# A nanobody against pyridoxal 5'-phosphate synthase

Let's begin with the surface our nanobody covers on pyridoxal 5'-phosphate synthase. On one side is a helix mixing leucines with charged residues, in the middle a strand, and on the other side more helix and loops. Everything we see here, structures and binding outcomes alike, comes from a model and has not been measured.

The target: MARALPDFDPAAAPGTPGALLREWLEAALAAGVADPTAVVLSTVAPDGLPDARVLVLRGVDEEGAEWAFATDSGSPKGRHLAAVPGAAMTAYWPAQGRQIRVRGPVVTAPAERSRADFLGRSPAARIAALIGRQSEPMASPHEWTAEEENVRRTRGEDPRQVPPGHTVHLLRAATVEFWQGSADRRHRRLRYTRADDGWERTELWP

The starting nanobody: EVQLVESGGGVVQPGGSLRLSCVASRILSRQSDLAWYRQTPGNQRDWLATINIGGEASYADSVKGRFTVSRDNAKNTVYLQMNSLRPEDTALYYCRDDFFFYWGQGTLVTVSS

Folding the sequences together gives this model.
Amino acid sequence: MARALPDFDPAAAPGTPGALLREWLEAALAAGVADPTAVVLSTVAPDGLPDARVLVLRGVDEEGAEWAFATDSGSPKGRHLAAVPGAAMTAYWPAQGRQIRVRGPVVTAPAERSRADFLGRSPAARIAALIGRQSEPMASPHEWTAEEENVRRTRGEDPRQVPPGHTVHLLRAATVEFWQGSADRRHRRLRYTRADDGWERTELWP
Amino acid sequence: EVQLVESGGGVVQPGGSLRLSCVASRILSRQSDLAWYRQTPGNQRDWLATINIGGEASYADSVKGRFTVSRDNAKNTVYLQMNSLRPEDTALYYCRDDFFFYWGQGTLVTVSS
């Protein structure tokens, strides 16, 4: 049985990528798409090669100009961004036949965004961030328990004490592209490109 | 359009309870961490509690054990159950969407005898 895919008319698309994201995200949620904010974040490693990993999109402003994600600043991706402050994000929802691609420079978000992100983390994730040893070799699982106990004793349980390494970054979109698959291979592609006073919309060949 | 609407505030005696509601107008809130803050005149908004998209909650020390945040995604609603209320809990209570970063308009809670 052929899978029905949503329709997409680029000519009727809203004037900002944020508005289109909200339409597509709402449709994905209504259709039961799991984890629709899981994205692949691509960065450039110090050796010049790309590196990529799945993480969770942490927020998008109303316009779709700034796409938030978090790092431990001492992690590999944190160090990549310090050296080369640019990134790409890709979301893909196979059941919808939909892809979203964002490219641009990366800046550090205002401290309130890092605080809000930290406060929404699970207790275990907050403890890990407070330990501050993400991606370091671990000699044994017992080191974890000792570090966890130390964090509870020395830092308390006030979640407003955001660790210095927990950093929210904003991917400042130079472009945002929306892709709608079609069974007849006439895939519809719309690229928003940042302009001085808004966004230019360009439909692309499939 | 207001995308978050708080309700359930009112006047209550010390030791009493109230349950606040925050209704999101769209199912987009299901992809947001949602938070409660409160504000007294002349002060910044104070963070109280956050509930993430997985339903896990965190609390400020001042309310831990007395307040409980929960969410009902079928109703696009987040709740704040406030027990053992004290006069210092008197404030304007706001919810906030921590994905899109917008606020509700607030609901007033007054704790007085």

Numbering runs sequentially along each chain, with no antibody scheme. Edits are always in the binder, and a variant's edits carry forward only if it beats the running best.

## 1. Binder positions 27, 50 and 58

We try leucine in place of Ile27, glutamate in place of Thr50 and glycine in place of Ser58. Ile27, in CDR1, rests on the target's Glu26, Leu29 and Ala30. In CDR2, Thr50 touches target Leu119, and Ser58 hydrogen-bonds to that leucine's backbone.

The predicted effect is strongly negative, and no reliable pose emerges. A charge beside a leucine and a lost hydroxyl are both plausible costs.

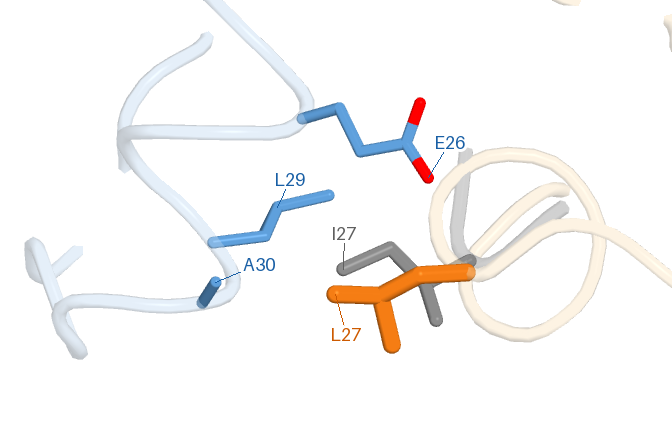
Leucine in place of Ile27 near target Glu26, Leu29 and Ala30, with the old side chain gray, the new one orange and the target blue. The close-ups each come from a single predicted structure, whose polar contacts are dashed; the discussion ignores those that don't recur across predictions.

## 2. Binder positions 28, 31 and 58

Next come proline in place of Leu28, serine in place of Gln31 and alanine in place of Ser58, the partner of target Leu119. Leu28 lies against the target's Arg22, Leu25 and Glu26. Gln31 touches target Leu25 and Leu29 and hydrogen-bonds to Thr37.

This variant badly underperforms in silico. The model cannot place it confidently, but proline may distort CDR1, and alanine's side chain cannot hydrogen-bond.

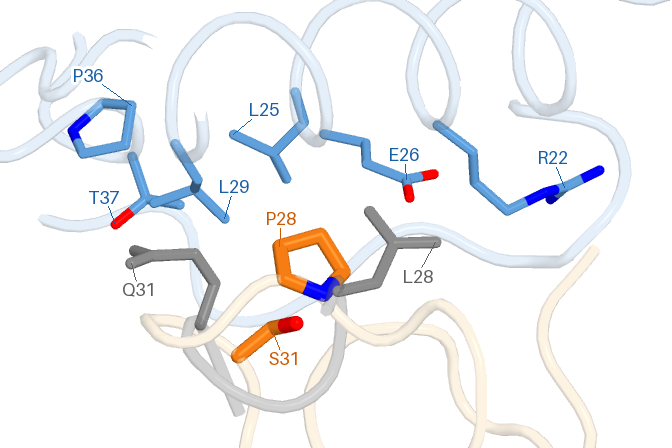
Proline in place of Leu28 and serine in place of Gln31, with target Arg22, Leu25, Leu29 and Thr37.

## 3. Binder positions 33, 58 and 100

Now take asparagine in place of Asp33, asparagine in place of Ser58 and tryptophan in place of Phe100. Asp33 forms a salt bridge with target Arg58, Ser58 bonds to target Leu119, and Phe100, in CDR3, leans on target Arg22.

The variant is superior by the score and becomes the running best. Trp100 spreads across the target's Leu21, Arg22, Leu25 and Val60, while Asn58 keeps the backbone bond and reaches target Arg126. The salt bridge goes, as does binder Gln31's hold on target Thr37. Extra hydrophobic burial may outweigh those losses, though no edit is tested alone.

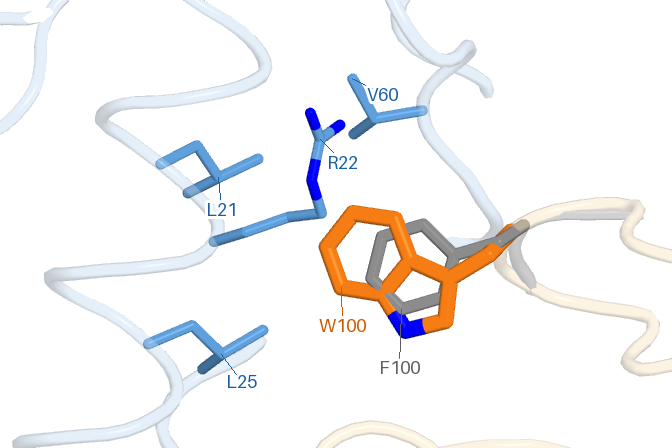
Tryptophan in place of Phe100, with target Leu21, Arg22, Leu25 and Val60.

## 4. Binder positions 98, 99 and 101

Within CDR3, we put asparagine in place of Asp98, tryptophan in place of Phe99 and tyrosine in place of Phe101. Asp98 only grazes the target, and Phe101 touches target Arg113. Phe99 sits against target Thr37 and the stretch from Leu57 to Val60, sharing a backbone hydrogen bond with Val60.

Together they are predicted to destabilize the complex greatly. Trp99 keeps those contacts and adds target Leu25, while the other edited positions keep their partners. Binder Ile27, Trp47 and Thr50 each lose some packing, so perhaps the larger ring disturbs the overall fit.

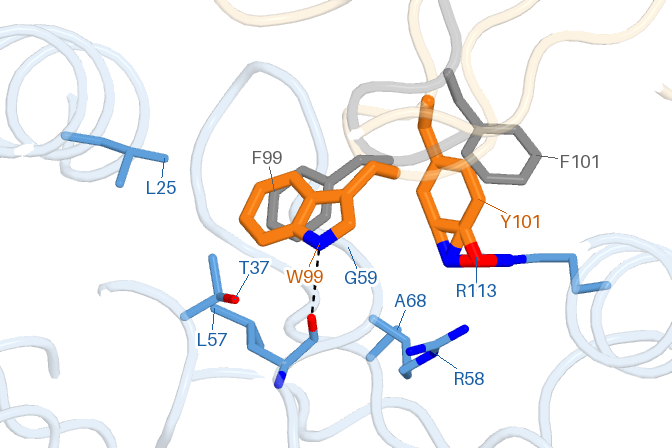
Tryptophan in place of Phe99 and tyrosine in place of Phe101, with target Leu25, Thr37, Arg58 and Arg113.

## 5. Binder positions 28, 99 and 101

Consider isoleucine in place of Leu28, leucine in place of Phe99 and tryptophan in place of Phe101. The old residues touch the target's Arg22 helix, central strand and Arg113, respectively.

By the score, this is far inferior. Ile28 makes no lasting contact, and Leu99 keeps the backbone bond but packs only against target Leu57 and Gly59. Trp101 adds target Glu112 and Ala116, apparently too little to compensate.

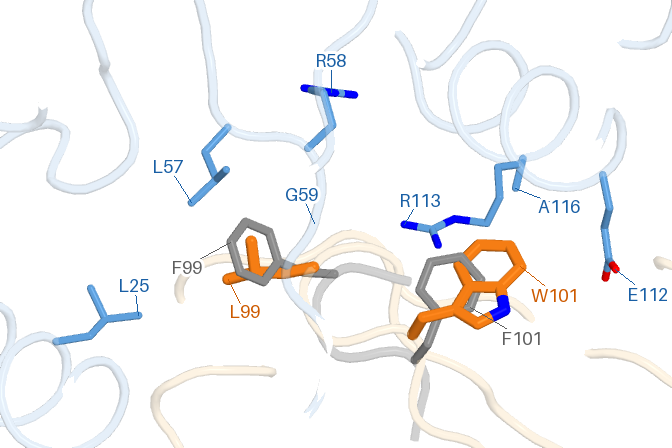
Leucine in place of Phe99 and tryptophan in place of Phe101, with target Leu57, Gly59, Glu112 and Arg113.

## 6. Binder positions 28, 52 and 99

Here we have phenylalanine in place of Leu28, glutamine in place of Asn52 and leucine in place of Phe99. Leu28 and Phe99 cover the target's helix and strand, and Asn52 hydrogen-bonds to the backbone of target Gly120.

We get a large negative predicted effect and no trustworthy pose. Each edit keeps its chemical class, which suggests that shape and reach matter too.

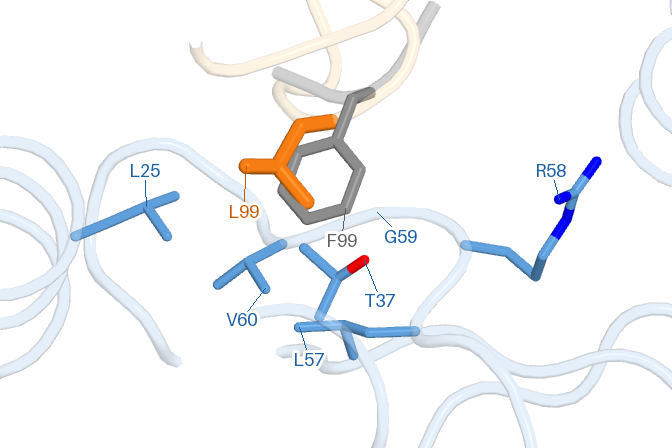
Leucine in place of Phe99, with target Thr37, Leu57, Arg58 and Val60.

## 7. Binder positions 27, 100 and 101

This variant has serine in place of Ile27, tyrosine in place of Trp100 and leucine in place of Phe101. The outgoing residues lie against the target around Leu29, Leu25 and Arg113, respectively.

In silico, it underperforms by a wide margin. Its pose is uncertain, but all three side chains shrink, probably burying less surface.

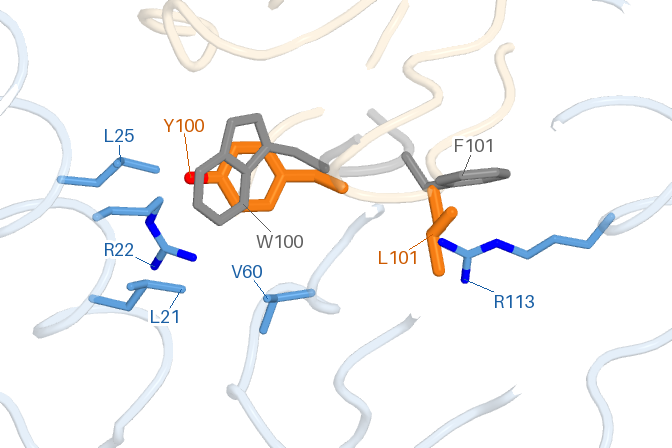
Tyrosine in place of Trp100 and leucine in place of Phe101, with target Leu21, Leu25, Val60 and Arg113.

## 8. Binder positions 28, 96 and 99

We turn to tyrosine in place of Leu28, aspartate in place of Arg96 and tyrosine in place of Phe99. Arg96 forms a salt bridge with target Glu112, while the other two meet the helix and strand.

The edits are predicted to destabilize the complex severely, and the model settles on no pose. Aspartate could repel that glutamate, and the tyrosines may fit poorly.

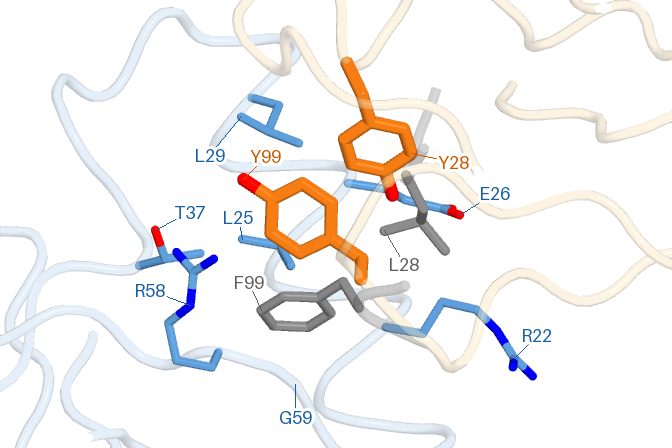
Tyrosine in place of both Phe99 and Leu28, with target Arg22, Leu25, Thr37 and Arg58.

## 9. Binder positions 26, 28 and 99

Again we put tyrosine in place of Leu28 and Phe99, on the helix and strand, now with alanine in place of Arg26, which forms a salt bridge with target Glu26.

The result is much inferior by the score, again without a dependable pose. Binder Arg96 is intact this time, so suspicion falls on the shared tyrosines, though the lost arginine may contribute.

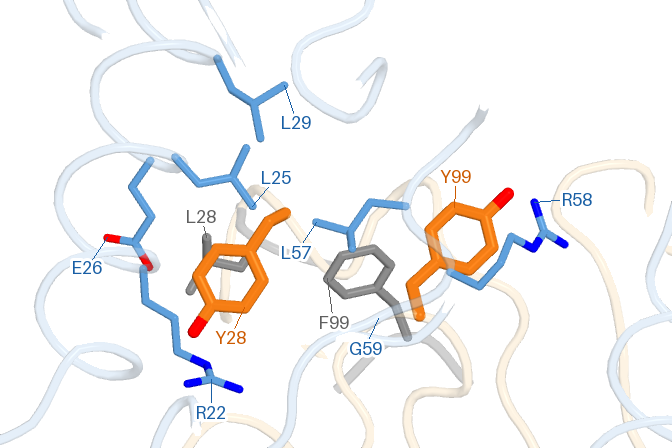
Tyrosine in place of both Phe99 and Leu28, with target Leu25, Glu26, Leu57 and Gly59.

## 10. Binder positions 27, 56 and 100

Now look at histidine in place of Ile27, tyrosine in place of Glu56 and methionine in place of Trp100. Ile27 and Trp100 both lie on the target's Arg22 helix, and Glu56 touches target Ser122.

The predicted effect is sharply negative. The pose shifts: His27 just brushes target Leu29, Met100 loses target Leu21 and Val60, and binder Leu28 leaves the helix. Tyr56 adds target Pro123, but the weakened helix packing probably matters more.

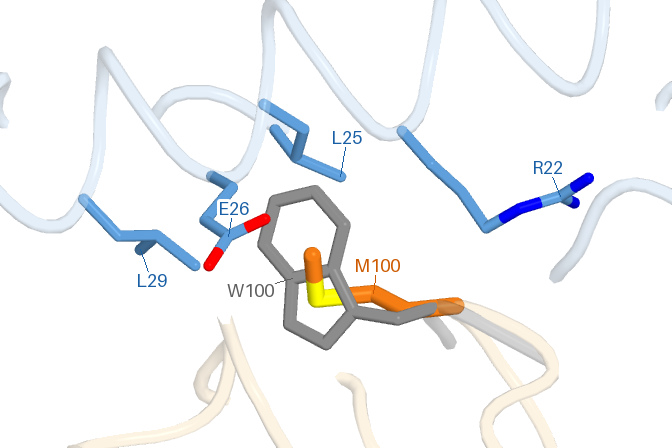
Methionine in place of Trp100, with the old binder laid onto the new pose beside target Arg22, Leu25, Glu26 and Leu29.

## 11. Binder positions 56, 58 and 98

Next are aspartate in place of Glu56, serine in place of Asn58 and threonine in place of Asp98. Glu56 touches target Ser122, Asn58 meets target Leu119 and Arg126, and Asp98 skims target Arg58 and Ala116.

The variant heavily underperforms in silico. Ser58 hydrogen-bonds to both of asparagine's partners, but Asp56 scarcely reaches the target, and binder Asn52 loses its bond to target Gly120. These modest changes do not fully explain so large a drop.

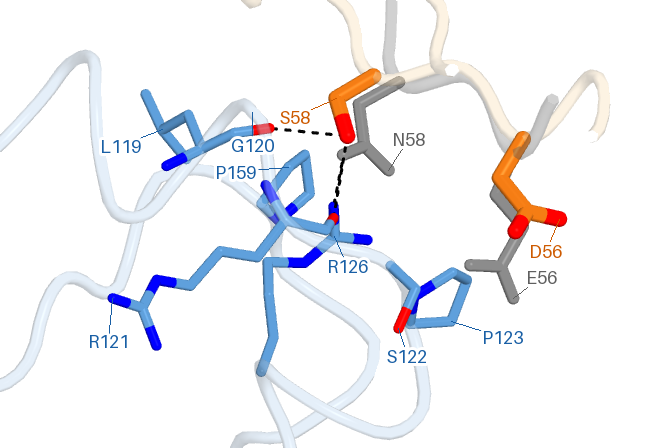
Serine in place of Asn58 and aspartate in place of Glu56, with target Leu119, Gly120, Ser122 and Arg126.

## 12. Binder positions 26, 101 and 102

We try serine in place of Arg26, tyrosine in place of Phe101 and leucine in place of Tyr102. Arg26 pairs with target Glu26, Phe101 touches target Arg113, and Tyr102 has no regular partner.

These edits are predicted to stabilize the complex, and all three enter the running best. Ser26 hydrogen-bonds to target Glu26, and Leu102 stays clear. Tyr101 hydrogen-bonds to target Arg113 and also lies along Gly59, Val60 and Asp61. That may outweigh binder Arg96 losing its salt bridge and binder Asp61 nearing target Asp158, a like charge. The same tyrosine lacked these extra contacts beside Trp99 in variant 4, so context seems to matter.

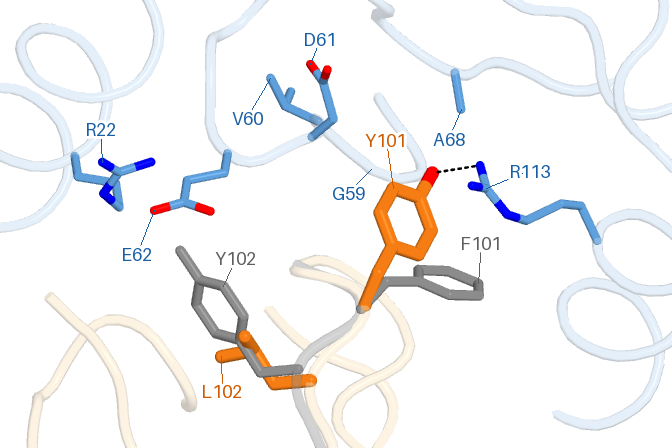
Tyrosine in place of Phe101 and leucine in place of Tyr102, with target Gly59, Val60, Asp61 and Arg113.

## 13. Binder positions 26, 59 and 99

Take asparagine in place of Ser26, lysine in place of Tyr59 and arginine in place of Phe99. Ser26 bonds to target Glu26, Tyr59 grazes target Pro159, and Phe99 covers the strand.

This is far inferior by the score. The nanobody adopts a different pose, with Asn26 on target Leu29 and Lys59 out of contact. Arg99 keeps the backbone bond but loses most of the ring's packing and sits near target Arg58, where repulsion is likely.

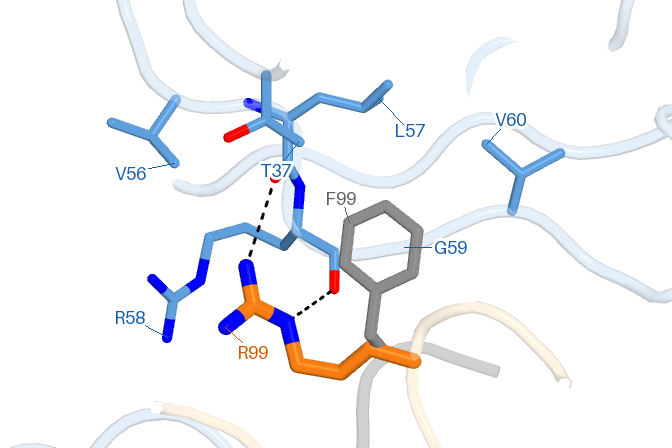
Arginine in place of Phe99, with target Thr37, Leu57, Arg58 and Val60.

## 14. Binder positions 26, 33 and 99

Here come lysine in place of Ser26, serine in place of Asn33 and asparagine in place of Phe99. The old residues bond to target Glu26, brush target Gly120 and cover the strand, respectively.

The model predicts major destabilization and offers no convincing pose. A small polar amide is probably a poor substitute for the phenyl ring.

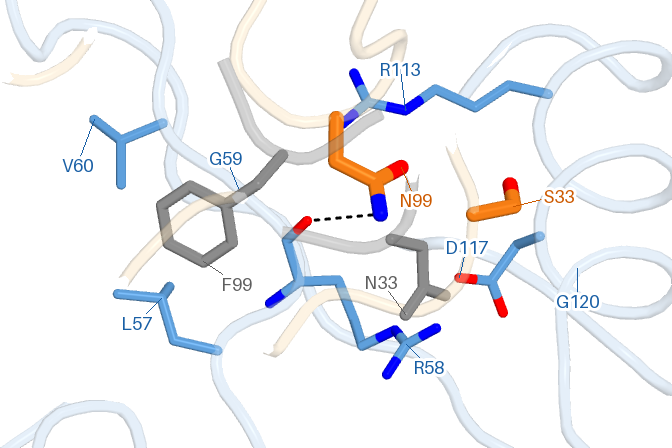
Asparagine in place of Phe99 and serine in place of Asn33, with target Leu57, Arg58, Val60 and Gly120.

## 15. Binder positions 31, 50 and 99

Consider histidine in place of Gln31, glycine in place of Thr50 and isoleucine in place of Phe99. Gln31 now touches target Leu29 and Thr37, Thr50 meets target Leu119 and Gly120, and Phe99 lies on the strand.

The predicted effect is very negative, with the pose unresolved. Glycine removes a packing side chain, and branched isoleucine may not mimic a flat ring.

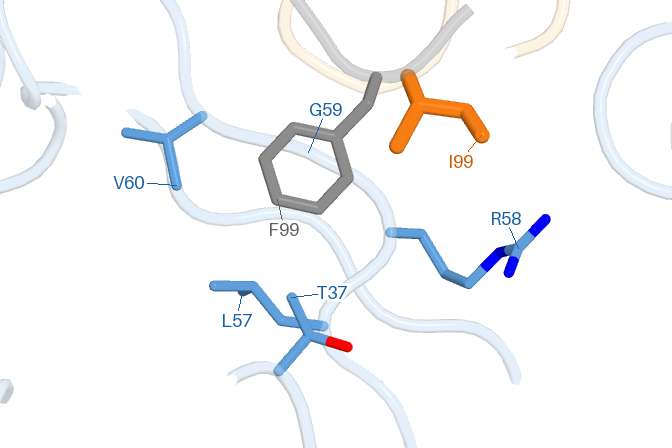
Isoleucine in place of Phe99, with target Thr37, Leu57, Gly59 and Val60.

## 16. Binder positions 26, 56 and 101

We put asparagine in place of Ser26, tyrosine in place of Glu56 and aspartate in place of Tyr101. Ser26 bonds to target Glu26, Glu56 touches target Ser122, and Tyr101 links the target's strand to its Arg113.

The variant underperforms in silico. Tyr56 spreads over target Arg121 to Pro123, but Asn26 hardly meets its partner and Asp101 loses steady contact. A negative charge alone seems unable to replace the ring beside Arg113.

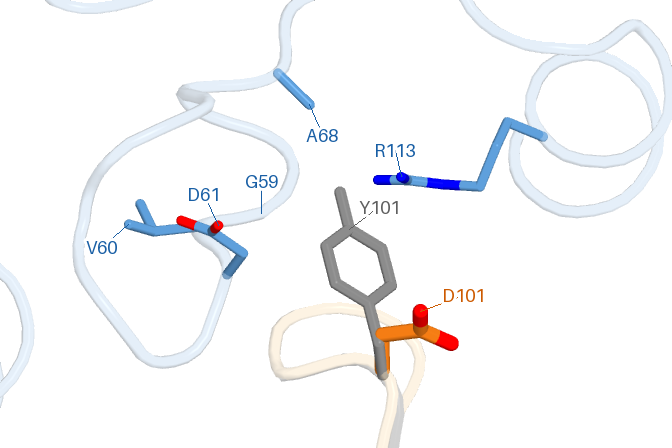
Aspartate in place of Tyr101, with target Gly59, Val60, Asp61 and Arg113.

## What this target wants

The overall best is variant 12, which carries Ser26, Asn33, Asn58, Trp100, Tyr101 and Leu102. It far outperforms the start in silico, and its predicted interface is confident.

Its sequence: EVQLVESGGGVVQPGGSLRLSCVASSILSRQSNLAWYRQTPGNQRDWLATINIGGEANYADSVKGRFTVSRDNAKNTVYLQMNSLRPEDTALYYCRDDFWYLWGQGTLVTVSS

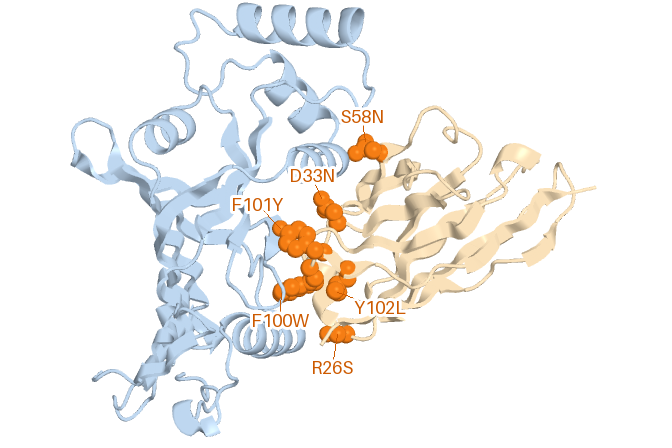
The final complex, with the target pale blue, the binder pale orange and side chains that differ from the start as orange spheres.

The predictions favor three aromatic residues in CDR3: Phe99 on the target's strand, Trp100 against the leucines of its helix, and Tyr101 hydrogen-bonded to its Arg113. In CDR1, they favor aliphatic Ile27 and Leu28 along that helix. In CDR2, they favor polar Asn52 and Asn58 bonding to the target's backbone around Leu119 and Gly120, with binder Trp47 and Thr50 packing alongside.

The predictions argue against replacing the binder's Phe99, Leu28 or Ile27, shrinking its Trp100, or putting a charge at position 99 or 101. The starting salt bridges look expendable. Because edits always came in groups, each preference is an inference, but the pattern favors well-fitted packing and backbone hydrogen bonds over charge pairing.